Substitutions in a nanobody against a DUF7508 domain

The surface this nanobody covered in the models was a loop carrying an exposed phenylalanine between prolines, together with a neighbouring strand, a short helix and a charged stretch near the N-terminus. It belongs to a DUF7508 domain-containing protein from Bacteria candidate phyla. All structures and binding effects here were inferred by computation, and none was observed experimentally.

Target sequence: MPIEGEWKKLDEQHIRMVPDFPGVYELGDILQEVIYIGKSDRLPQTLMKLLDRDDPCLRNAEFFRYKPVRDVDSEYNALIEEFKSEQGRLPRCNS

Starting nanobody: QVQLVESGGGLVQPGRSLRLSCAASGYTSRHSLSAWYRQAPGKQRELVASIFFYDYTSYADSVKGRFTISRDNGKNTVYLQMNSLKPEDTAVYYCNVGGSDYWGQGTQVTVSS

This is the structural model for those sequences.
């Protein structure tokens, strides 16, 4: 059950268009392969902070997609378990 | 295919009201997330209001208290009630469903002082 929707470029312009709700998100590399699964109480604020991070793993993030949800923990756990079921591991930046 | 048709724009004096409508057809008309954006000349498109599932709503600070987003459950239509309009609200208004990259033609709102 990946997040529905198109990958958006991970930049300030696209993050400013994200509605201010709690939710889950995925970060993708230049090949749009998922490298990180995250959760947030305020999606645009969390994503904006990612632009300022100097994390060596997350530097490869070029795209994001998101899903507003009411139960952030449940949806986050579902995304993680689905990724593990499909790939046999966590996303490389989650470990 | 997603089809989005915005309507209800016009030329109004400051302090007046307008109600915008967004008709969405097909499967996407039942998306849990709908939003209104606007784009003024020479500016980037900005988020104005959004509605999620059971009437969870969020608004840009510049319109909070003046604009109300709502949904007609029976017709899959999203509305934006715009009260106390100001010249700075002048823009083309677009609706969006599900965060899609597909955009309609929008509806022009002009508030002339």
């Amino acid at each position: 059950m990946p997040i529905e929707g198109e990958w958006k470029k991970l930049d300030e312009q696209h993050i400013r268009m994200v509605p201010d709700f709690p939710g889950v998100y995925e970060l993708g590399d230049i090949l749009q392969e998922v490298i990180y699964i995250g959760k947030s109480d305020r999606l645009p604020q969390t994503l904006m902070k990612l632009l300022d991070r100097d994390d060596p793993c997350l530097r490869n993030a070029e795209f994001f997609r998101y899903k507003p949800v009411r139960d952030v923990d449940s949806e986050y756990n579902a995304l993680i378990e689905e990724f593990k079921s499909e790939q046999g591991r966590l996303p490389r930046c989650n470990s | 295919q997603v089809q989005l048709v915005e309507s209800g724009g016009g030329l109004v004096q400051p302090g007046r009201s307008l109600r915008l409508s967004c008709a969405a057809s097909g499967y996407t008309s039942r998306h849990s997330l709908s939003a209104w954006y606007r784009q003024a000349p020479g500016k980037q498109r900005e988020l104005v209001a959004s509605i999620f599932f059971y009437d969870y709503t969020s608004y840009a600070d510049s319109v909070k208290g003046r604009f109300t987003i709502s949904r007609d459950n029976g017709k899959n239509t999203v509305y934006l009630q715009m009260n106390s309009l100001k010249p700075e609200d002048t823009a083309v208004y677009y609706c969006n469903v599900g965060g899609s990259d597909y955009w309609g033609q929008g509806t022009q709102v002009t508030v002339s002082s």

Numbering runs sequentially along each chain, without an antibody scheme. Every substitution was in the binder, and each mutant was made from and compared with the parent sequence, meaning the best design up to then.

The first mutant changed tyrosine 54 to alanine, threonine 57 to asparagine and serine 58 to glutamate, all in CDR2. Tyr54 had grazed target Arg70, Thr57 had grazed target Phe21, and Ser58 had rested against Phe21. The mutant likely ranked below the parent sequence as a binder. It could not be placed reliably on the target, so the cause remained unclear.

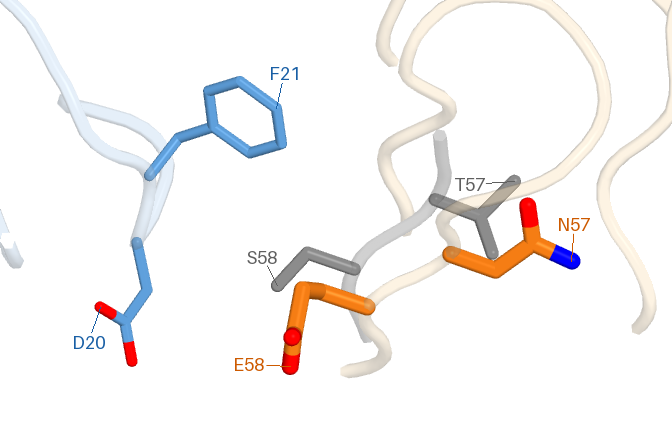
Serine 58 to glutamate and threonine 57 to asparagine near target Asp20 and Phe21, with old side chains gray, new ones orange and target residues blue. Only one of the repeated predictions is pictured each time, with dashes for its possible hydrogen bonds; the description keeps to bonds found in a majority of the models.

Next came serine 50 to glycine, threonine 57 to serine and aspartate 101 to glutamate. Ser50 had lain against target Pro19 and Phe21, with Thr57 brushing Phe21, while Asp101 in CDR3 had a salt bridge to target Lys8 and a backbone hydrogen bond with target Glu6. The predicted grip loosened. Again there was no dependable model of the complex to explain why.

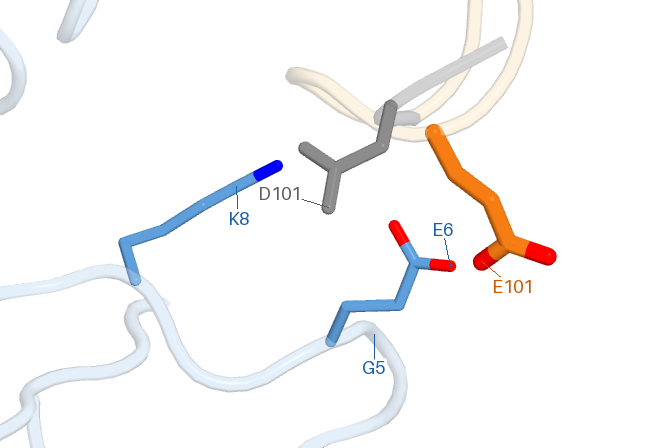
Aspartate 101 to glutamate, laid onto the earlier design's pose, near target Gly5, Glu6 and Lys8.

Tyrosine 56, which sat against target Phe21 and Arg70, was then changed to methionine. Predicted binding was enhanced, and this became the parent sequence. Met56 kept Phe21 and exchanged Arg70 for Pro22. A flexible, nonpolar chain probably followed the shape of this hydrophobic loop better than a rigid ring did.

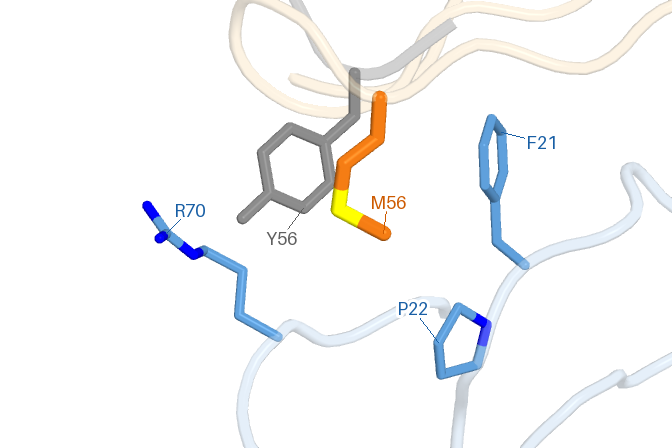
Tyrosine 56 to methionine beside target Phe21, Pro22 and Arg70.

Another mutant combined threonine 57 to isoleucine, serine 58 to tyrosine and glycine 99 to proline. Thr57 and Ser58 had bordered target Phe21, and the backbone of Gly99 had hydrogen-bonded to target Lys8. It likely ranked below the parent sequence. Tyr58 added target Asp20, Pro99 met target Tyr66, and framework Arg45 and Leu47 reached target Met17 and Pro19. However, the backbone hydrogen bonds of binder positions 99 and 101 disappeared, which may have offset the extra packing.

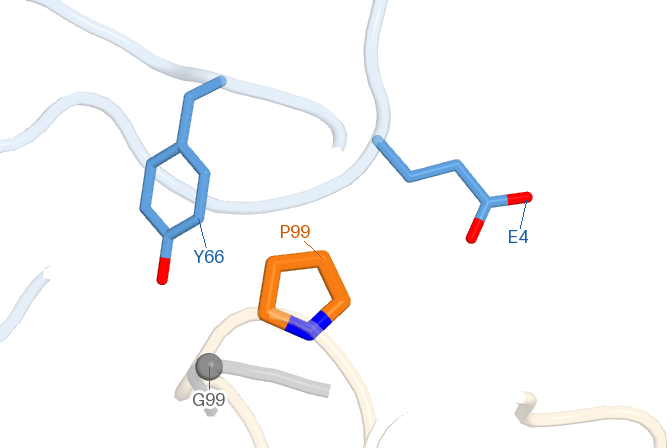
Glycine 99 to proline near target Glu4 and Tyr66.

Tyrosine 54 to aspartate, methionine 56 to tryptophan and serine 58 to tyrosine followed. Tyr54 had no consistent partner, Met56 had covered target Phe21 and Pro22, and Ser58 had adjoined Phe21. The modelled grip loosened greatly, with no trustworthy placement on the target. Two bulkier side chains may have crowded Phe21, though that is conjecture.

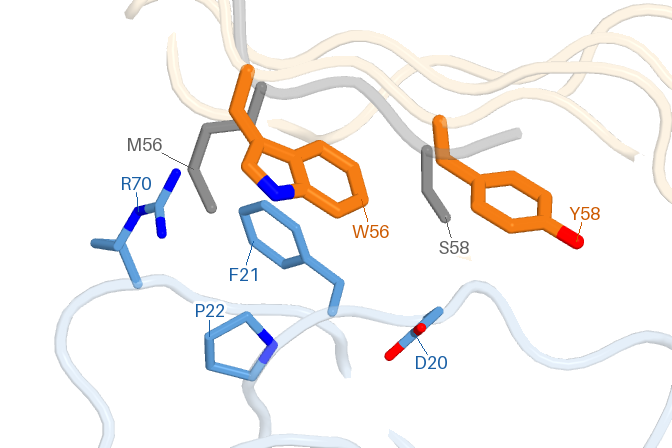
Methionine 56 to tryptophan and serine 58 to tyrosine near target Asp20, Phe21, Pro22 and Arg70.

Isoleucine 51, only in glancing contact with target Phe21, was changed to tyrosine. The predicted result was impaired binding. Tyr51 touched Phe21 just as lightly, so the contacts offered no explanation. This position usually faces into the nanobody's own fold, where a larger ring might disturb CDR2.

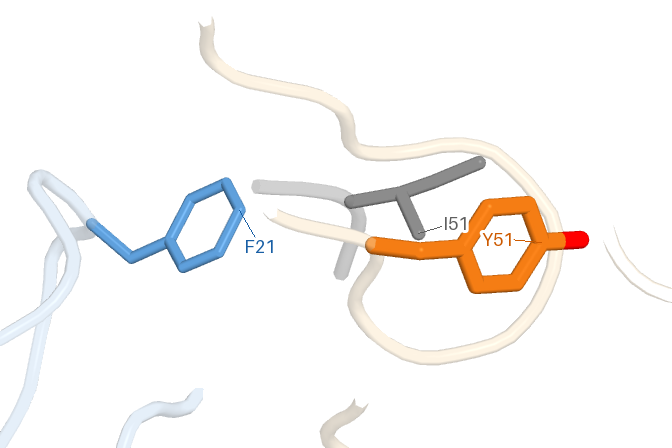
Isoleucine 51 to tyrosine near target Phe21.

Threonine 57 to isoleucine was then tried alone, at a site that only skimmed target Phe21. This mutant likely ranked above the parent sequence and replaced it. Ile57 still only skimmed Phe21, so any benefit was probably indirect, perhaps through steadying the CDR2 strand.

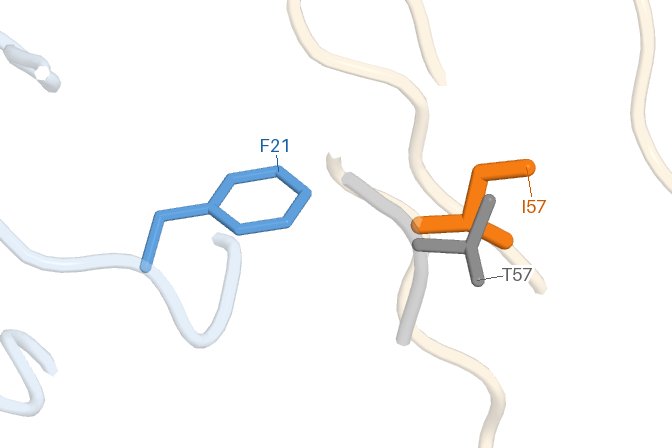
Threonine 57 to isoleucine near target Phe21.

The next mutant took phenylalanine 53 to tyrosine, isoleucine 57 to threonine and aspartate 101 to histidine. Phe53 had leaned on target Arg70, Ile57 had brushed target Phe21, and Asp101 had bonded with target Glu6 and Lys8. The computed grip loosened. Tyr53 kept Arg70, while His101 lay against Glu6 without the hydrogen bond or the Lys8 salt bridge. Those losses may have mattered, but undoing the favourable Ile57 could also account for the result.

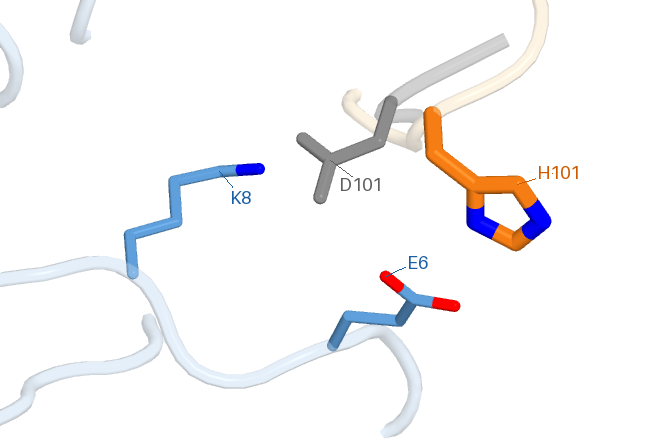
Aspartate 101 to histidine beside target Glu6 and Lys8.

Tyrosine 54 to glutamate was combined with glycine 98 to tyrosine and glycine 99 to proline in CDR3. Neither Tyr54 nor Gly98 had a lasting target contact, and Gly99 had its backbone bond to target Lys8. Predicted binding was enhanced, and all three substitutions entered the parent sequence. Tyr98 lay along target Tyr66, Lys67 and Pro68 and hydrogen-bonded to the Tyr66 backbone. Pro99 traded Lys8 for target Glu4, Glu54 stayed clear of the target, and Ser50 lost target Pro19. Covering the strand with a ring seems the likeliest benefit, although no substitution was isolated.

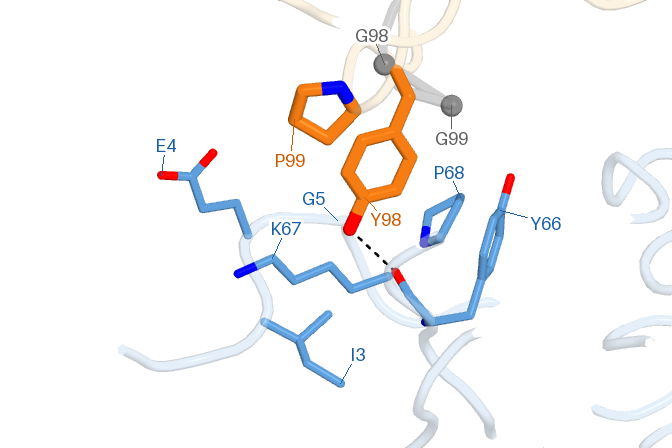
Glycine 98 to tyrosine and glycine 99 to proline beside target Ile3, Glu4, Gly5, Tyr66, Lys67 and Pro68.

Then came phenylalanine 52 to tyrosine, phenylalanine 53 to asparagine and serine 58 to lysine. Phe52 had nestled among target Phe21, Pro68 and Val69, with Phe53 against target Arg70 and Ser58 against Phe21. The mutant likely ranked far below the parent sequence. Tyr52 gained a hydrogen bond to the Pro68 backbone and Lys58 a salt bridge to target Asp20, while Asn53 nearly lost Arg70. The new polar bonds perhaps could not repay the lost packing and the cost of shedding water.

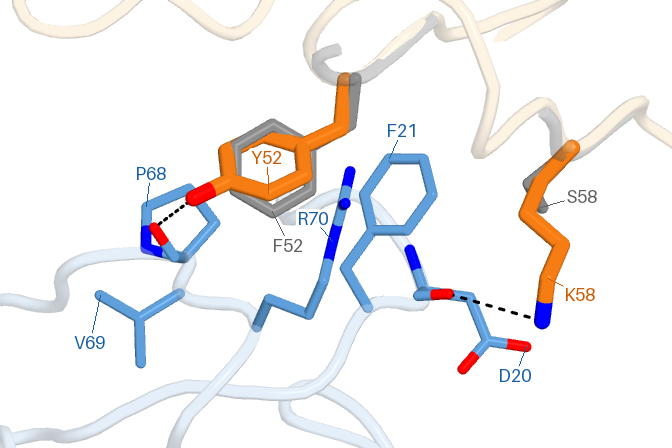
Phenylalanine 52 to tyrosine and serine 58 to lysine near target Asp20, Phe21, Pro68, Val69 and Arg70.

A further mutant changed isoleucine 51 to methionine, phenylalanine 52 to tyrosine and tyrosine 98 to alanine. Ile51 had grazed target Phe21, Phe52 had contacted Phe21, Pro68 and Val69, and Tyr98 had covered the target strand. The predicted grip loosened sharply. Ala98 no longer held the strand, Tyr52 lost Val69, and binder Leu33 lost Pro68, while Met51 still only grazed Phe21. Stripping the cover from around Pro68 was a plausible cause.

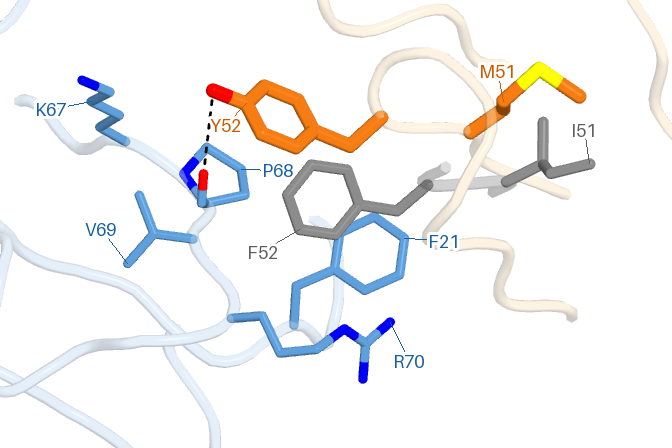
Phenylalanine 52 to tyrosine and isoleucine 51 to methionine near target Phe21, Lys67, Pro68, Val69 and Arg70.

Serine 58, lying against target Phe21, was changed to tyrosine by itself. Computed binding was impaired. Tyr58 reached target Asp20 as well as Phe21, so broader contact was not enough. The edge of this loop may simply suit a small side chain.

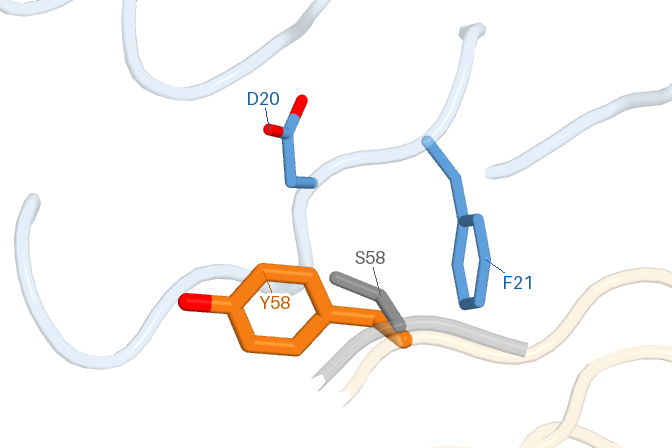
Serine 58 to tyrosine beside target Asp20 and Phe21.

Leucine 33 to tyrosine in CDR1 came with serine 58 to proline and tyrosine 98 to phenylalanine. Leu33 had touched target Pro19, Phe21 and Pro68, Ser58 had touched Phe21, and Tyr98 had hydrogen-bonded to the target strand. This mutant likely ranked far below the parent sequence. Phe98 kept the packing without that bond. Binder positions 33, 50, 56 and 58 all lost Phe21, and Phe53 lost target Arg70. Ile57 moved onto Phe21 and Asp101 bonded to the target Glu6 backbone, but the wider disruption, possibly from proline distorting the CDR2 strand, apparently dominated.

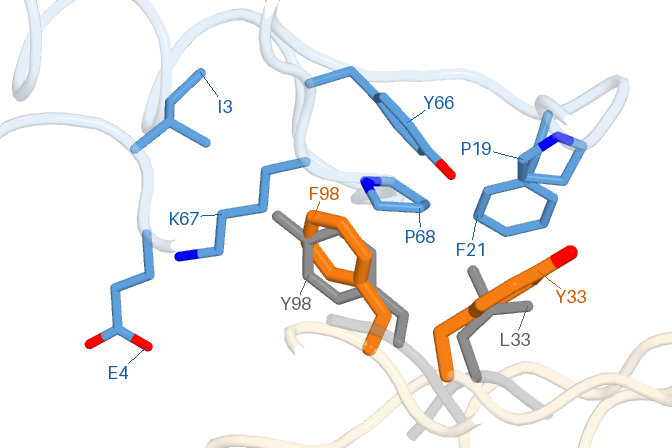
Tyrosine 98 to phenylalanine and leucine 33 to tyrosine near target Glu4, Pro19, Phe21, Tyr66, Lys67 and Pro68.

Phenylalanine 52 to leucine, phenylalanine 53 to leucine and aspartate 101 to serine were tried together. The rings had covered target Phe21, Pro68, Val69 and Arg70, and Asp101 had paired with target Lys8 while sitting near the like-charged Glu6. The modelled grip neither tightened nor loosened, and the parent sequence stayed. Both leucines kept the rings' partners, Ser101 hydrogen-bonded to Glu6, and binder Arg30 formed a salt bridge with target Glu4. These bonds and the relief of repulsion may have balanced the loss of Lys8.

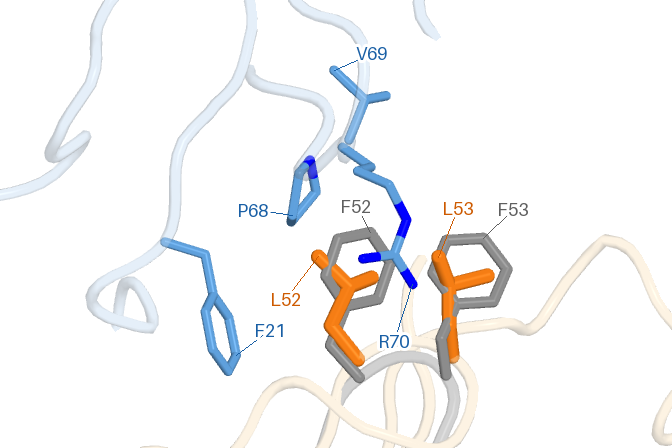
Phenylalanine 52 to leucine and phenylalanine 53 to leucine beside target Phe21, Pro68, Val69 and Arg70.

Leucine 33, which touched target Pro19, Phe21 and Pro68, was next changed to asparagine. There was no net effect on predicted binding, and it was not kept. Asn33 made no persistent contact and Met56 lost target Pro22, but Phe52 shifted from target Val69 to Pro19, and Phe53 picked up Val69. The rings seemed able to compensate.

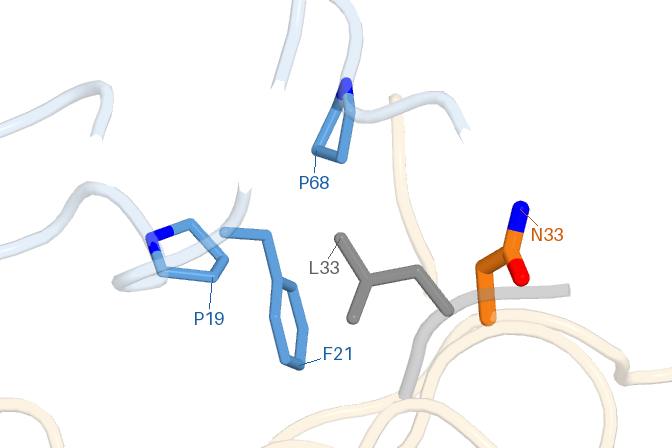
Leucine 33 to asparagine near target Pro19, Phe21 and Pro68.

Methionine 56, resting on target Phe21 and Pro22, was returned to tyrosine. The mutant likely ranked below the parent sequence. Tyr56 touched the same residues, which suggested that methionine's advantage lay in how it fitted them.

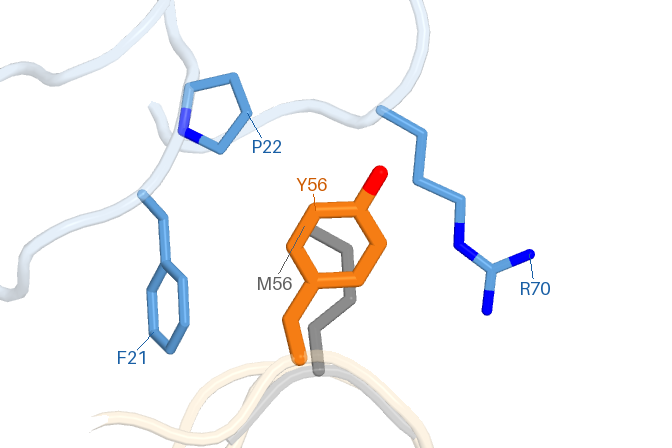
Methionine 56 to tyrosine beside target Phe21, Pro22 and Arg70.

Phenylalanine 52, set among target Phe21, Pro68 and Val69, was changed to leucine alone. The predicted grip was about the same, and Phe52 was retained. Leu52 kept those partners, so nonpolar bulk apparently served without an aromatic ring.

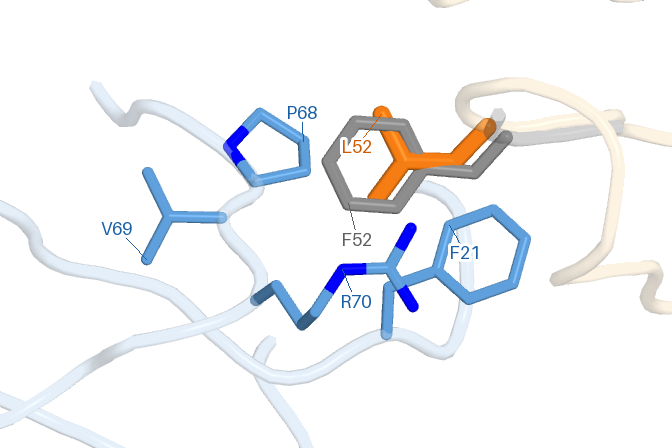
Phenylalanine 52 to leucine beside target Phe21, Pro68, Val69 and Arg70.

Proline 99, in contact with target Glu4, was changed to tyrosine. Modelled binding was impaired. Tyr99 kept Glu4 and added target Gly5, so lost contact was not the explanation. Proline may have helped hold CDR3 in shape beside Tyr98.

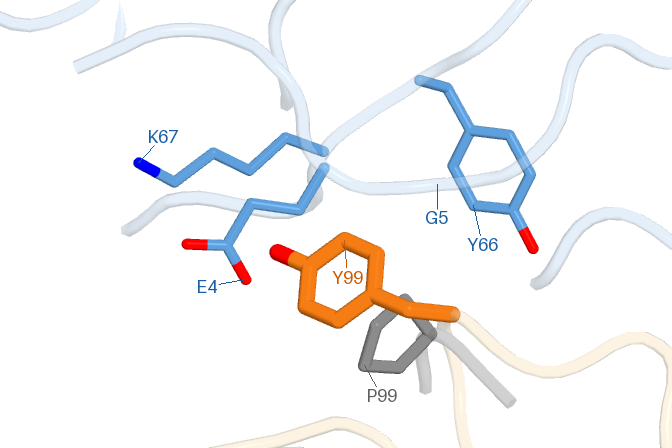
Proline 99 to tyrosine near target Glu4, Gly5, Tyr66 and Lys67.

Another mutant took phenylalanine 52 to asparagine, phenylalanine 53 to tyrosine and methionine 56 to phenylalanine. Together the old residues had covered target Phe21, Pro22, Pro68, Val69 and Arg70. It likely ranked far below the parent sequence. Asn52 kept only Phe21, Tyr53 lost its hold, and Phe56 swapped Pro22 for Arg70. Binder Ser50 and Ser58 lost Phe21, and Asp55 lost its salt bridge to Arg70. New contacts from binder Ser29 to target Glu4 and His31 to target Lys67 apparently could not replace the hydrophobic centre.

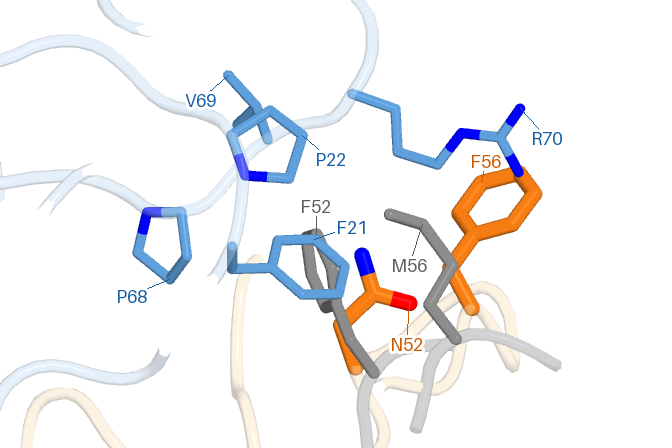
Methionine 56 to phenylalanine and phenylalanine 52 to asparagine near target Phe21, Pro22, Pro68, Val69 and Arg70.

The best design overall carried Glu54, Met56, Ile57, Tyr98 and Pro99. It was predicted to bind far better than the starting nanobody, with moderate confidence in the modelled interface.

Final nanobody: QVQLVESGGGLVQPGRSLRLSCAASGYTSRHSLSAWYRQAPGKQRELVASIFFEDMISYADSVKGRFTISRDNGKNTVYLQMNSLKPEDTAVYYCNVYPSDYWGQGTQVTVSS

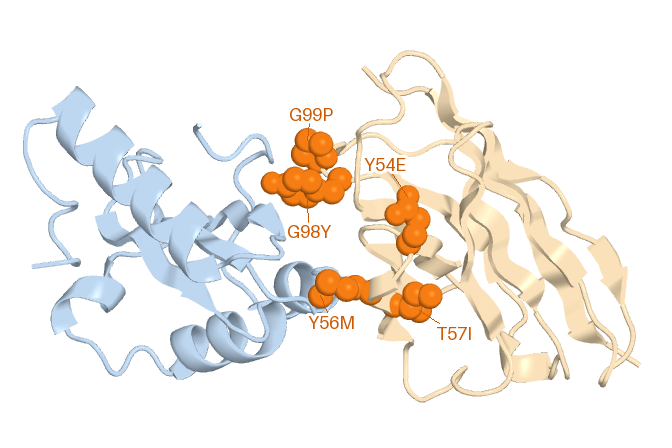
The whole final complex, with the target pale blue, the binder pale orange and side chains that differ from the start as orange spheres.

The predictions favoured nonpolar cover over target Phe21, Pro22, Pro68 and Val69. That meant phenylalanine or leucine at binder position 52, flexible methionine at 56 and a small serine at 58. Phe53 and Asp55 attended to target Arg70, while Leu33 proved replaceable by asparagine. Isoleucine was preferred at 51 and 57 despite little direct contact.

Along target Tyr66 to Pro68, the favoured arrangement was Tyr98, supplying both a ring and a hydrogen bond, followed by Pro99. Asp101 paired with target Lys8, though serine was tolerated there alongside other changes. Framework Tyr37, Arg45 and Trp103 covered target Met17, and Gln44 met target Gln13 and Arg16, but none of these was varied.

The predictions argued against tyrosine at binder positions 51, 56, 58 and 99 and, less directly, against polar groups at 52 or removing Tyr98. Extra contacts at the rim often accompanied weaker predicted binding, so a close fit around target Phe21 and Pro68 appeared to matter more.